Designing a minibinder against a glutathione S-transferase domain protein

The target is a glutathione S-transferase domain protein from Actinomycetes.

Target sequence: MTVDETLLHLCTPAERAAYELAGRIAPPSLDEVGFVHLSTPDQVALPAQRLFAGRTDLSLLVVDPAVLTDAGVEVRWEPGVPGDPESMRFPHAYGAVPAEAIRAVLPYPPGPDGFTAPQLP

The site is built largely from helices and loops. It includes an acidic stretch at Asp31 and Glu32, nonpolar side chains at Leu51, Phe52 and Val81, and the oppositely charged Arg55 and Asp57.

Starting binder sequence: RPSPERVVRNVERVIREIREVKRRDPGDRRRLADLFSRLRVRLYYGLPGMGLEAAERLVAALQ

The binder has 63 residues and meets the target mainly through its second helix. All structures and binding changes here come from computation on predicted interfaces, and none is measured.

Trial 1. For this binder, S37E/V41R/L47Y is predicted to hinder binding. In the starting design, Ser37 on helix 2 rests against target Phe52, binder Val41 against target His37 and Leu51, and the binder's loop residue Leu47 has no lasting contact. The variant cannot be placed reliably on the target. Two new charges facing a mostly nonpolar patch are a plausible cause, though the mutations are not tested separately.

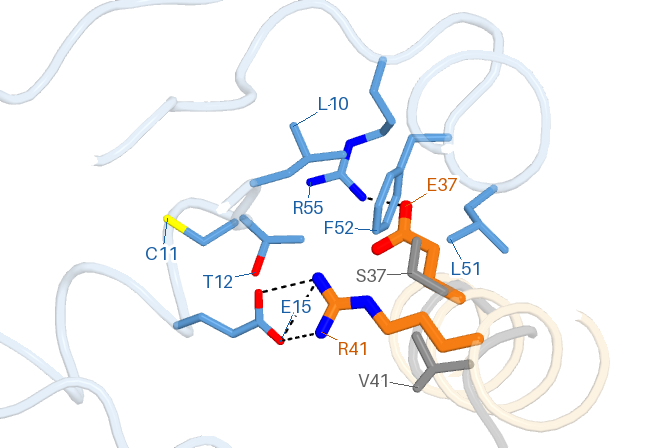
V41R and S37E near target Leu51, Phe52 and Arg55, with old side chains in gray, new ones in orange and target residues in blue. Throughout, dashed lines are the polar contacts of just the one model drawn; the text follows the consensus of the predictions, so the two can differ.

Trial 2. Consider R6Y/R40N/R42V, which hurts modelled binding to the target. Binder Arg6 on helix 1 hydrogen-bonds to the backbone of target Asp31. On helix 2, Arg40 lies against target Leu51 and Arg42 forms a salt bridge with target Glu32. With all three arginines replaced, no dependable binding position emerges, so it is unclear which loss matters.

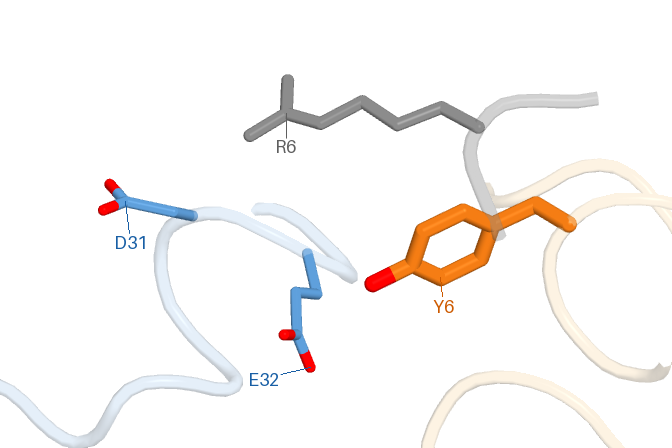
R6Y beside target Asp31 and Glu32, with the variant laid onto the earlier design's pose.

Trial 3. Against the best design so far, the R1Y/A33E variant loses on predicted affinity. Binder Arg1, in the N-terminal loop, sits near the like charge of target Arg76, and binder Ala33 on helix 2 touches target Arg55. On charge alone both mutations look sensible, yet the variant's placement is uncertain, and the contacts do not explain the loss.

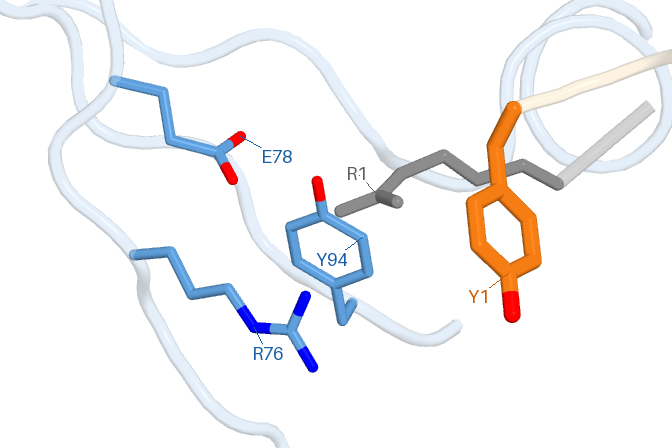
R1Y overlaid on the earlier pose, with target Arg76, Glu78 and Tyr94.

Trial 4. For this binder, Y44I/L52V is expected to weaken binding. Binder Tyr44 on helix 2 spans target Arg50, Leu51 and Val81, and Leu52 on binder helix 3 also meets that valine. The model finds no convincing complex for the variant. Both replacements are smaller and branch close to the backbone, so they may fall short of the surface despite being hydrophobic.

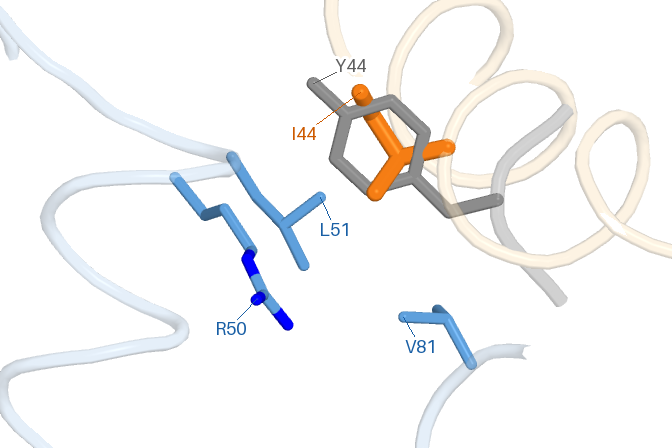
Y44I with target Arg50, Leu51 and Val81.

Trial 5. Take N10H/R30E/R40Q, which lowers computed affinity for the target. Binder Asn10 on helix 1 touches target Glu32, and binder Arg40 touches target Leu51. Binder Arg30 on helix 2 has mixed surroundings, resting on target Pro13 and pairing with Asp57 while close to the positive Arg55. Glutamate there could simply trade one repulsion for another, but the variant's position is too uncertain to confirm this.

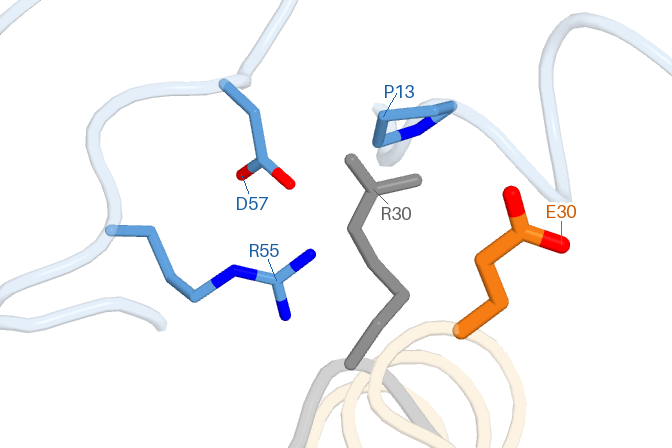
R30E superimposed on the earlier pose, among target Pro13, Arg55 and Asp57.

Trial 6. Against the best design so far, still the starting sequence, P2H/D34E loses on modelled affinity. Pro2 in the binder's N-terminal loop sits against target Glu32 and Val33, and Asp34 on helix 2 forms a salt bridge with target Arg55. No clear binding mode is found after the change. Since glutamate keeps the charge, its extra length or the loss of proline's compact ring may be responsible.

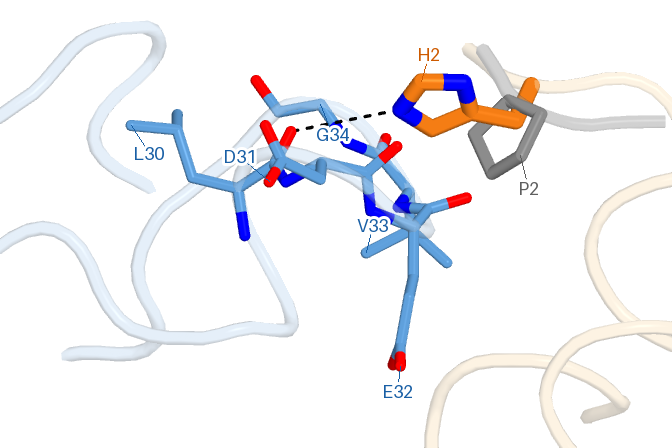
P2H beside target Asp31, Glu32 and Val33.

Trial 7. For this binder, N10R/R30Q is predicted to help binding greatly. Where Asn10 only touched target Glu32, binder Arg10 forms salt bridges with both Asp31 and Glu32. Binder Gln30 trades the salt bridge to target Asp57 for a hydrogen bond and gives up the Pro13 contact, but no longer puts a positive charge beside target Arg55. Binder Ser37 also gains a hydrogen bond to that arginine, and binder Val7 now reaches target Glu32. Better charge matching at either mutated position could explain the gain. Both mutations are carried forward.

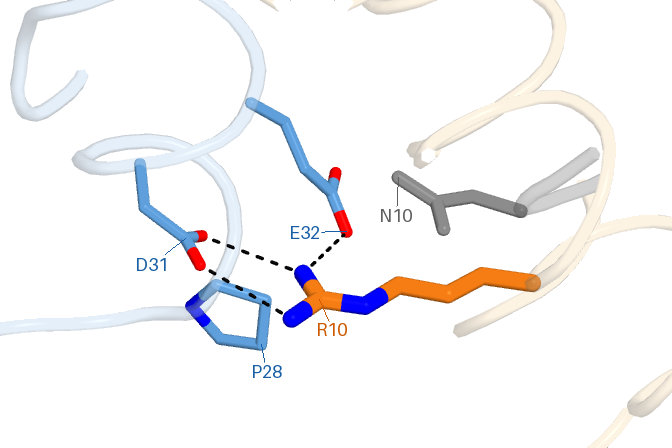
N10R with target Pro28, Asp31 and Glu32.

Trial 8. Now consider Q30R/S37W, which badly hurts predicted binding. Binder Gln30 hydrogen-bonds to target Asp57, while binder Ser37 fits against target Phe52 and hydrogen-bonds to Arg55. The variant has no well-defined place on the target. Arginine probably restores the repulsion with target Arg55, and tryptophan may be too large for the space serine occupies.

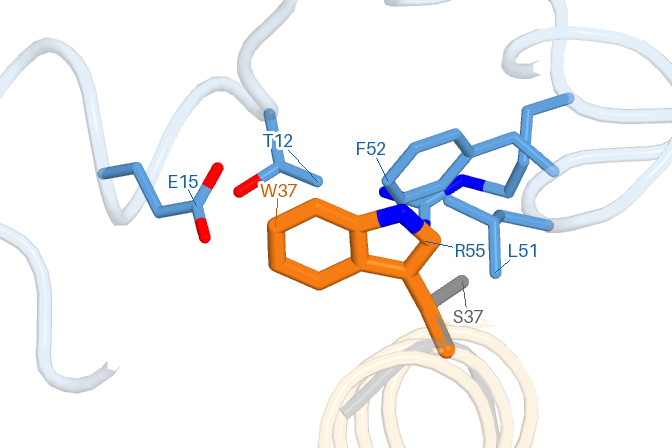
S37W laid onto the earlier pose, near target Leu51, Phe52 and Arg55.

Trial 9. Against the best design so far, the V8R variant loses heavily on computed affinity. Binder Val8 on helix 1 makes no consistent contact with the target, so the contacts cannot explain why the model now fails to place the binder with confidence. The valine may help hold the binder's own helices together, a role that a long, charged arginine would fill poorly.

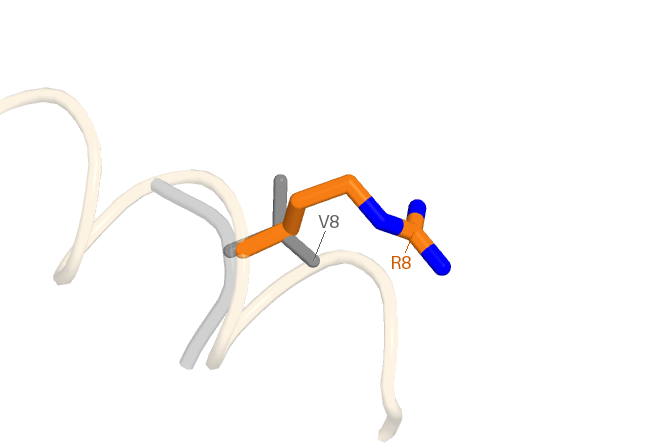
V8R on the binder, with no target residue close enough to be drawn.

Trial 10. For this binder, V7A/R10A/A33E is expected to hinder binding severely. Binder Val7 and Arg10 both lie against target Glu32, with the arginine bridging to it and to Asp31. Binder Ala33 touches target Arg55 and makes a backbone hydrogen bond with it. The variant yields no trustworthy complex. The new alanines probably strip contacts from helix 1, while A33E again appears in a losing variant without being isolated.

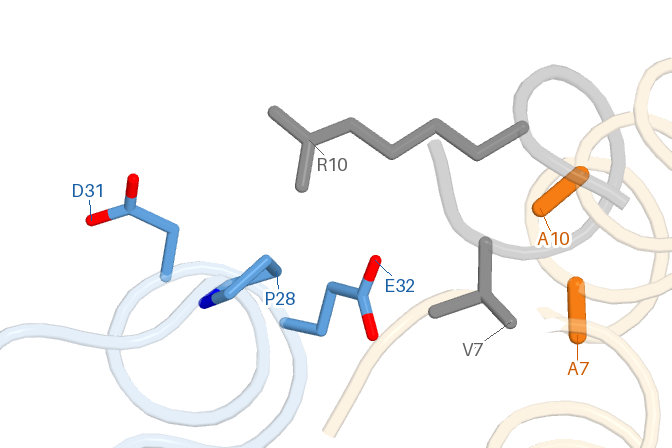
R10A and V7A facing target Pro28, Asp31 and Glu32.

Trial 11. Turn to P2E/R6E/G46A, which sharply reduces modelled binding. Binder Pro2 rests on target Val33, binder Arg6 hydrogen-bonds to the backbone of target Asp31, and Gly46 on helix 2 only grazes target Val33. The variant's placement is unresolved. Two glutamates brought near the target's Asp31 and Glu32 would be expected to repel them, though the added methyl group at binder position 46 may also contribute.

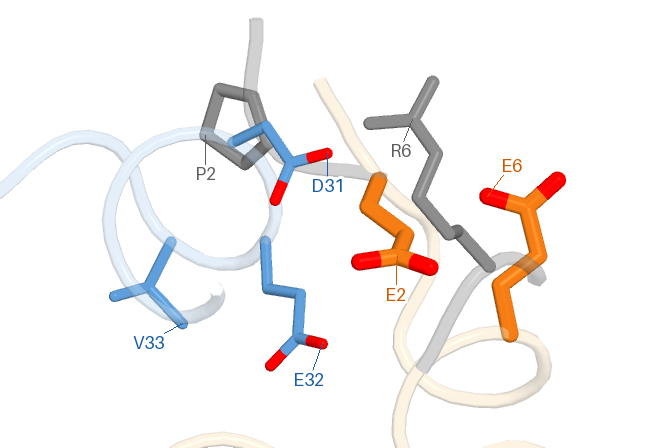
P2E and R6E overlaid on the earlier pose, beside target Asp31, Glu32 and Val33.

Trial 12. Against the best design so far, R42Y loses by a wide margin on predicted affinity. Binder Arg42 lies along target Glu32 and forms a salt bridge with it, and with tyrosine there the model cannot settle on a complex. This mutation removes a charge and introduces a broad, rigid ring, and the trial does not distinguish those effects.

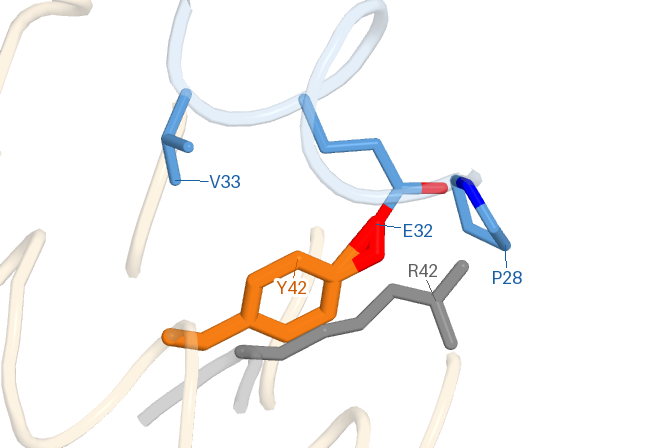
R42Y with target Pro28, Glu32 and Val33.

Trial 13. For this binder, R10N/R40K/R42L is predicted to help binding. Binder Asn10 and Leu42 still touch target Glu32, though the salt bridges from both positions are gone, and Lys40 keeps the contact with target Leu51. Elsewhere, binder Arg1 now lies against target Phe35, forms a salt bridge with Glu78 and hydrogen-bonds to Tyr94. Binder Val7 leaves target Glu32, and binder Gln30 and Ala33 lose their hydrogen bonds to the target.

The new Arg1 contacts may outweigh these losses, but no single mutation can be credited. Binder position 42 evidently needs no charge in this setting, which suggests that tyrosine's shape is part of the problem in trial 12. All three mutations are carried forward, returning position 10 to its starting residue.

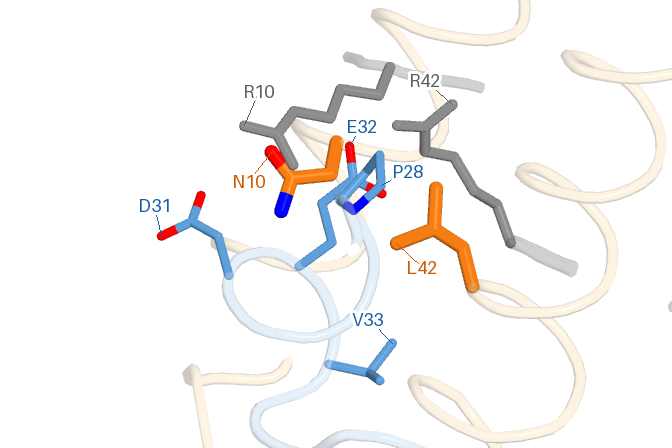
R10N and R42L near target Pro28, Asp31, Glu32 and Val33.

Trial 14. Consider D34F/K40D/Y44V, which greatly hurts computed binding to the target. Binder Asp34 pairs with target Arg55, binder Lys40 and Tyr44 both cover target Leu51, and the tyrosine also reaches Val81. No reliable arrangement is found for the variant. Each mutation could do harm: phenylalanine cannot form the salt bridge, aspartate lacks lysine's long nonpolar stem, and valine offers much less surface than tyrosine.

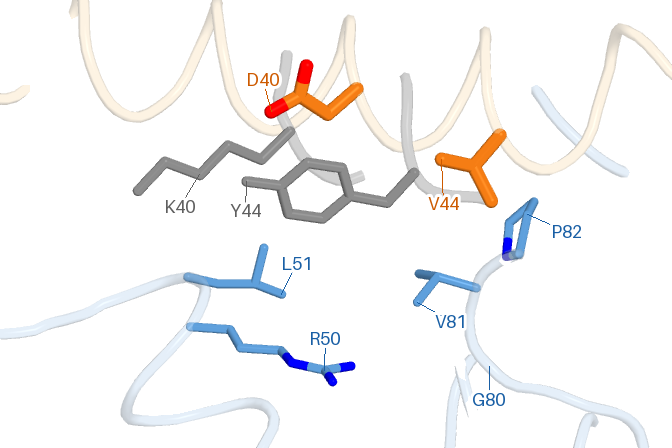
Y44V and K40D with target Arg50, Leu51 and Val81.

Trial 15. Against the best design so far, the Y45S variant loses on expected affinity. Binder Tyr45 on helix 2 nestles among target Phe35, His37, Leu51, Gly80 and Val81, and hydrogen-bonds to His37. Serine keeps a hydrogen bond to that histidine but otherwise meets only target Val33, which binder Val41 no longer touches. Because the hydrogen bond survives, the loss most likely reflects the missing aromatic packing.

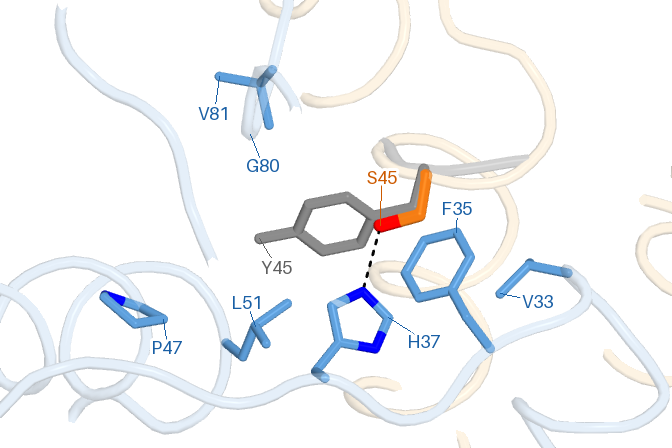
Y45S among target Val33, Phe35, His37, Leu51, Gly80 and Val81.

Trial 16. For this binder, R38Y hinders modelled binding. Binder Arg38 on helix 2 leans on target Pro28 and forms a salt bridge with Glu32, whereas tyrosine touches Pro28 and Ser29 without the bridge. Binder Asn10 and Ala33 gain hydrogen bonds to the target, and binder Pro48 reaches target Pro82. However, binder Arg1 loses its salt bridge to target Glu78, and binder Val41 and Tyr44 lose contact with target Val33 and Val81, respectively. The lost charge pairs and packing appear to outweigh the additions.

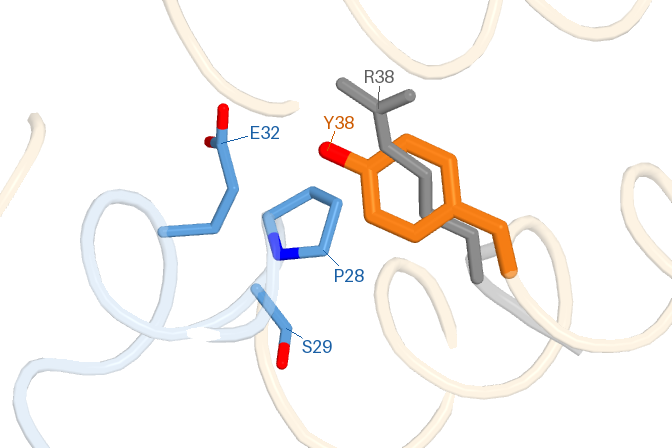
R38Y beside target Pro28, Ser29 and Glu32.

Trial 17. Take N10F, which improves predicted binding to the target. Binder Phe10 lies against target Glu32, just as asparagine does, so the contacts alone do not explain the gain. The ring may cover the nonpolar part of the glutamate side chain more fully, or phenylalanine may suit helix 1 better than asparagine, a poor helix former. The mutation is kept.

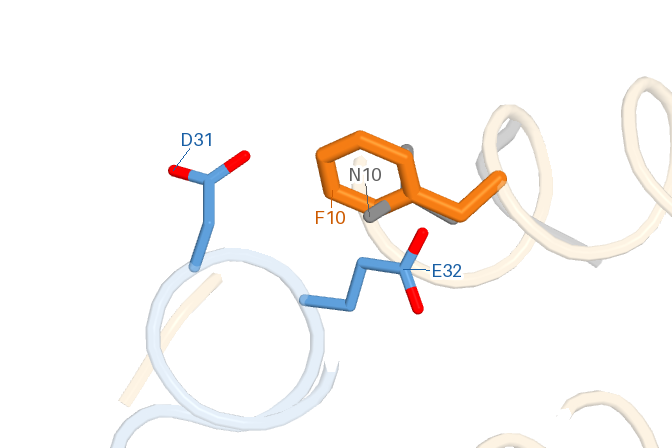
N10F with target Asp31 and Glu32.

The best design overall comes from trial 17 and differs from the start by N10F/R30Q/R40K/R42L. It is predicted to bind far better than the starting design, and its interface is modelled with confidence.

Final binder sequence: RPSPERVVRFVERVIREIREVKRRDPGDRQRLADLFSRLKVLLYYGLPGMGLEAAERLVAALQ

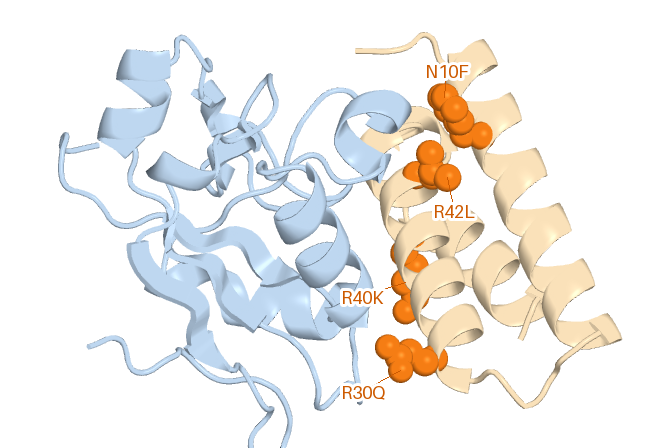
The whole final complex, with the target in pale blue, the binder in pale orange and the side chains that differ from the start as orange spheres.

The predictions favor a binder whose second helix covers the target's surface around His37, Leu51, Phe52 and Val81. The clearest case is the aromatic ring of binder Tyr45, which serine cannot replace. Evidence from combined mutations also supports keeping a large ring at binder position 44, a nonpolar residue at 41, a small polar one at 37 and a long lysine or arginine at 40, with Leu52 adding cover from helix 3.

Around that patch, the favored charge pairs are binder Arg38 with target Glu32, binder Asp34 with target Arg55, and binder Arg1 with target Glu78. Neutral glutamine appears to suit binder position 30, near the target's opposing charges. Not every residue facing target Glu32 needs to be positive: with binder Arg38 supplying the salt bridge, the best predicted design has phenylalanine at 10 and leucine at 42. The predictions argue against tyrosine at binder positions 38 and 42, and against arginine at 8, even though that position makes no steady contact with the target. Less directly, they discourage acidic residues facing target Asp31 and Glu32, and charged or bulky ones at binder positions 37 and 41.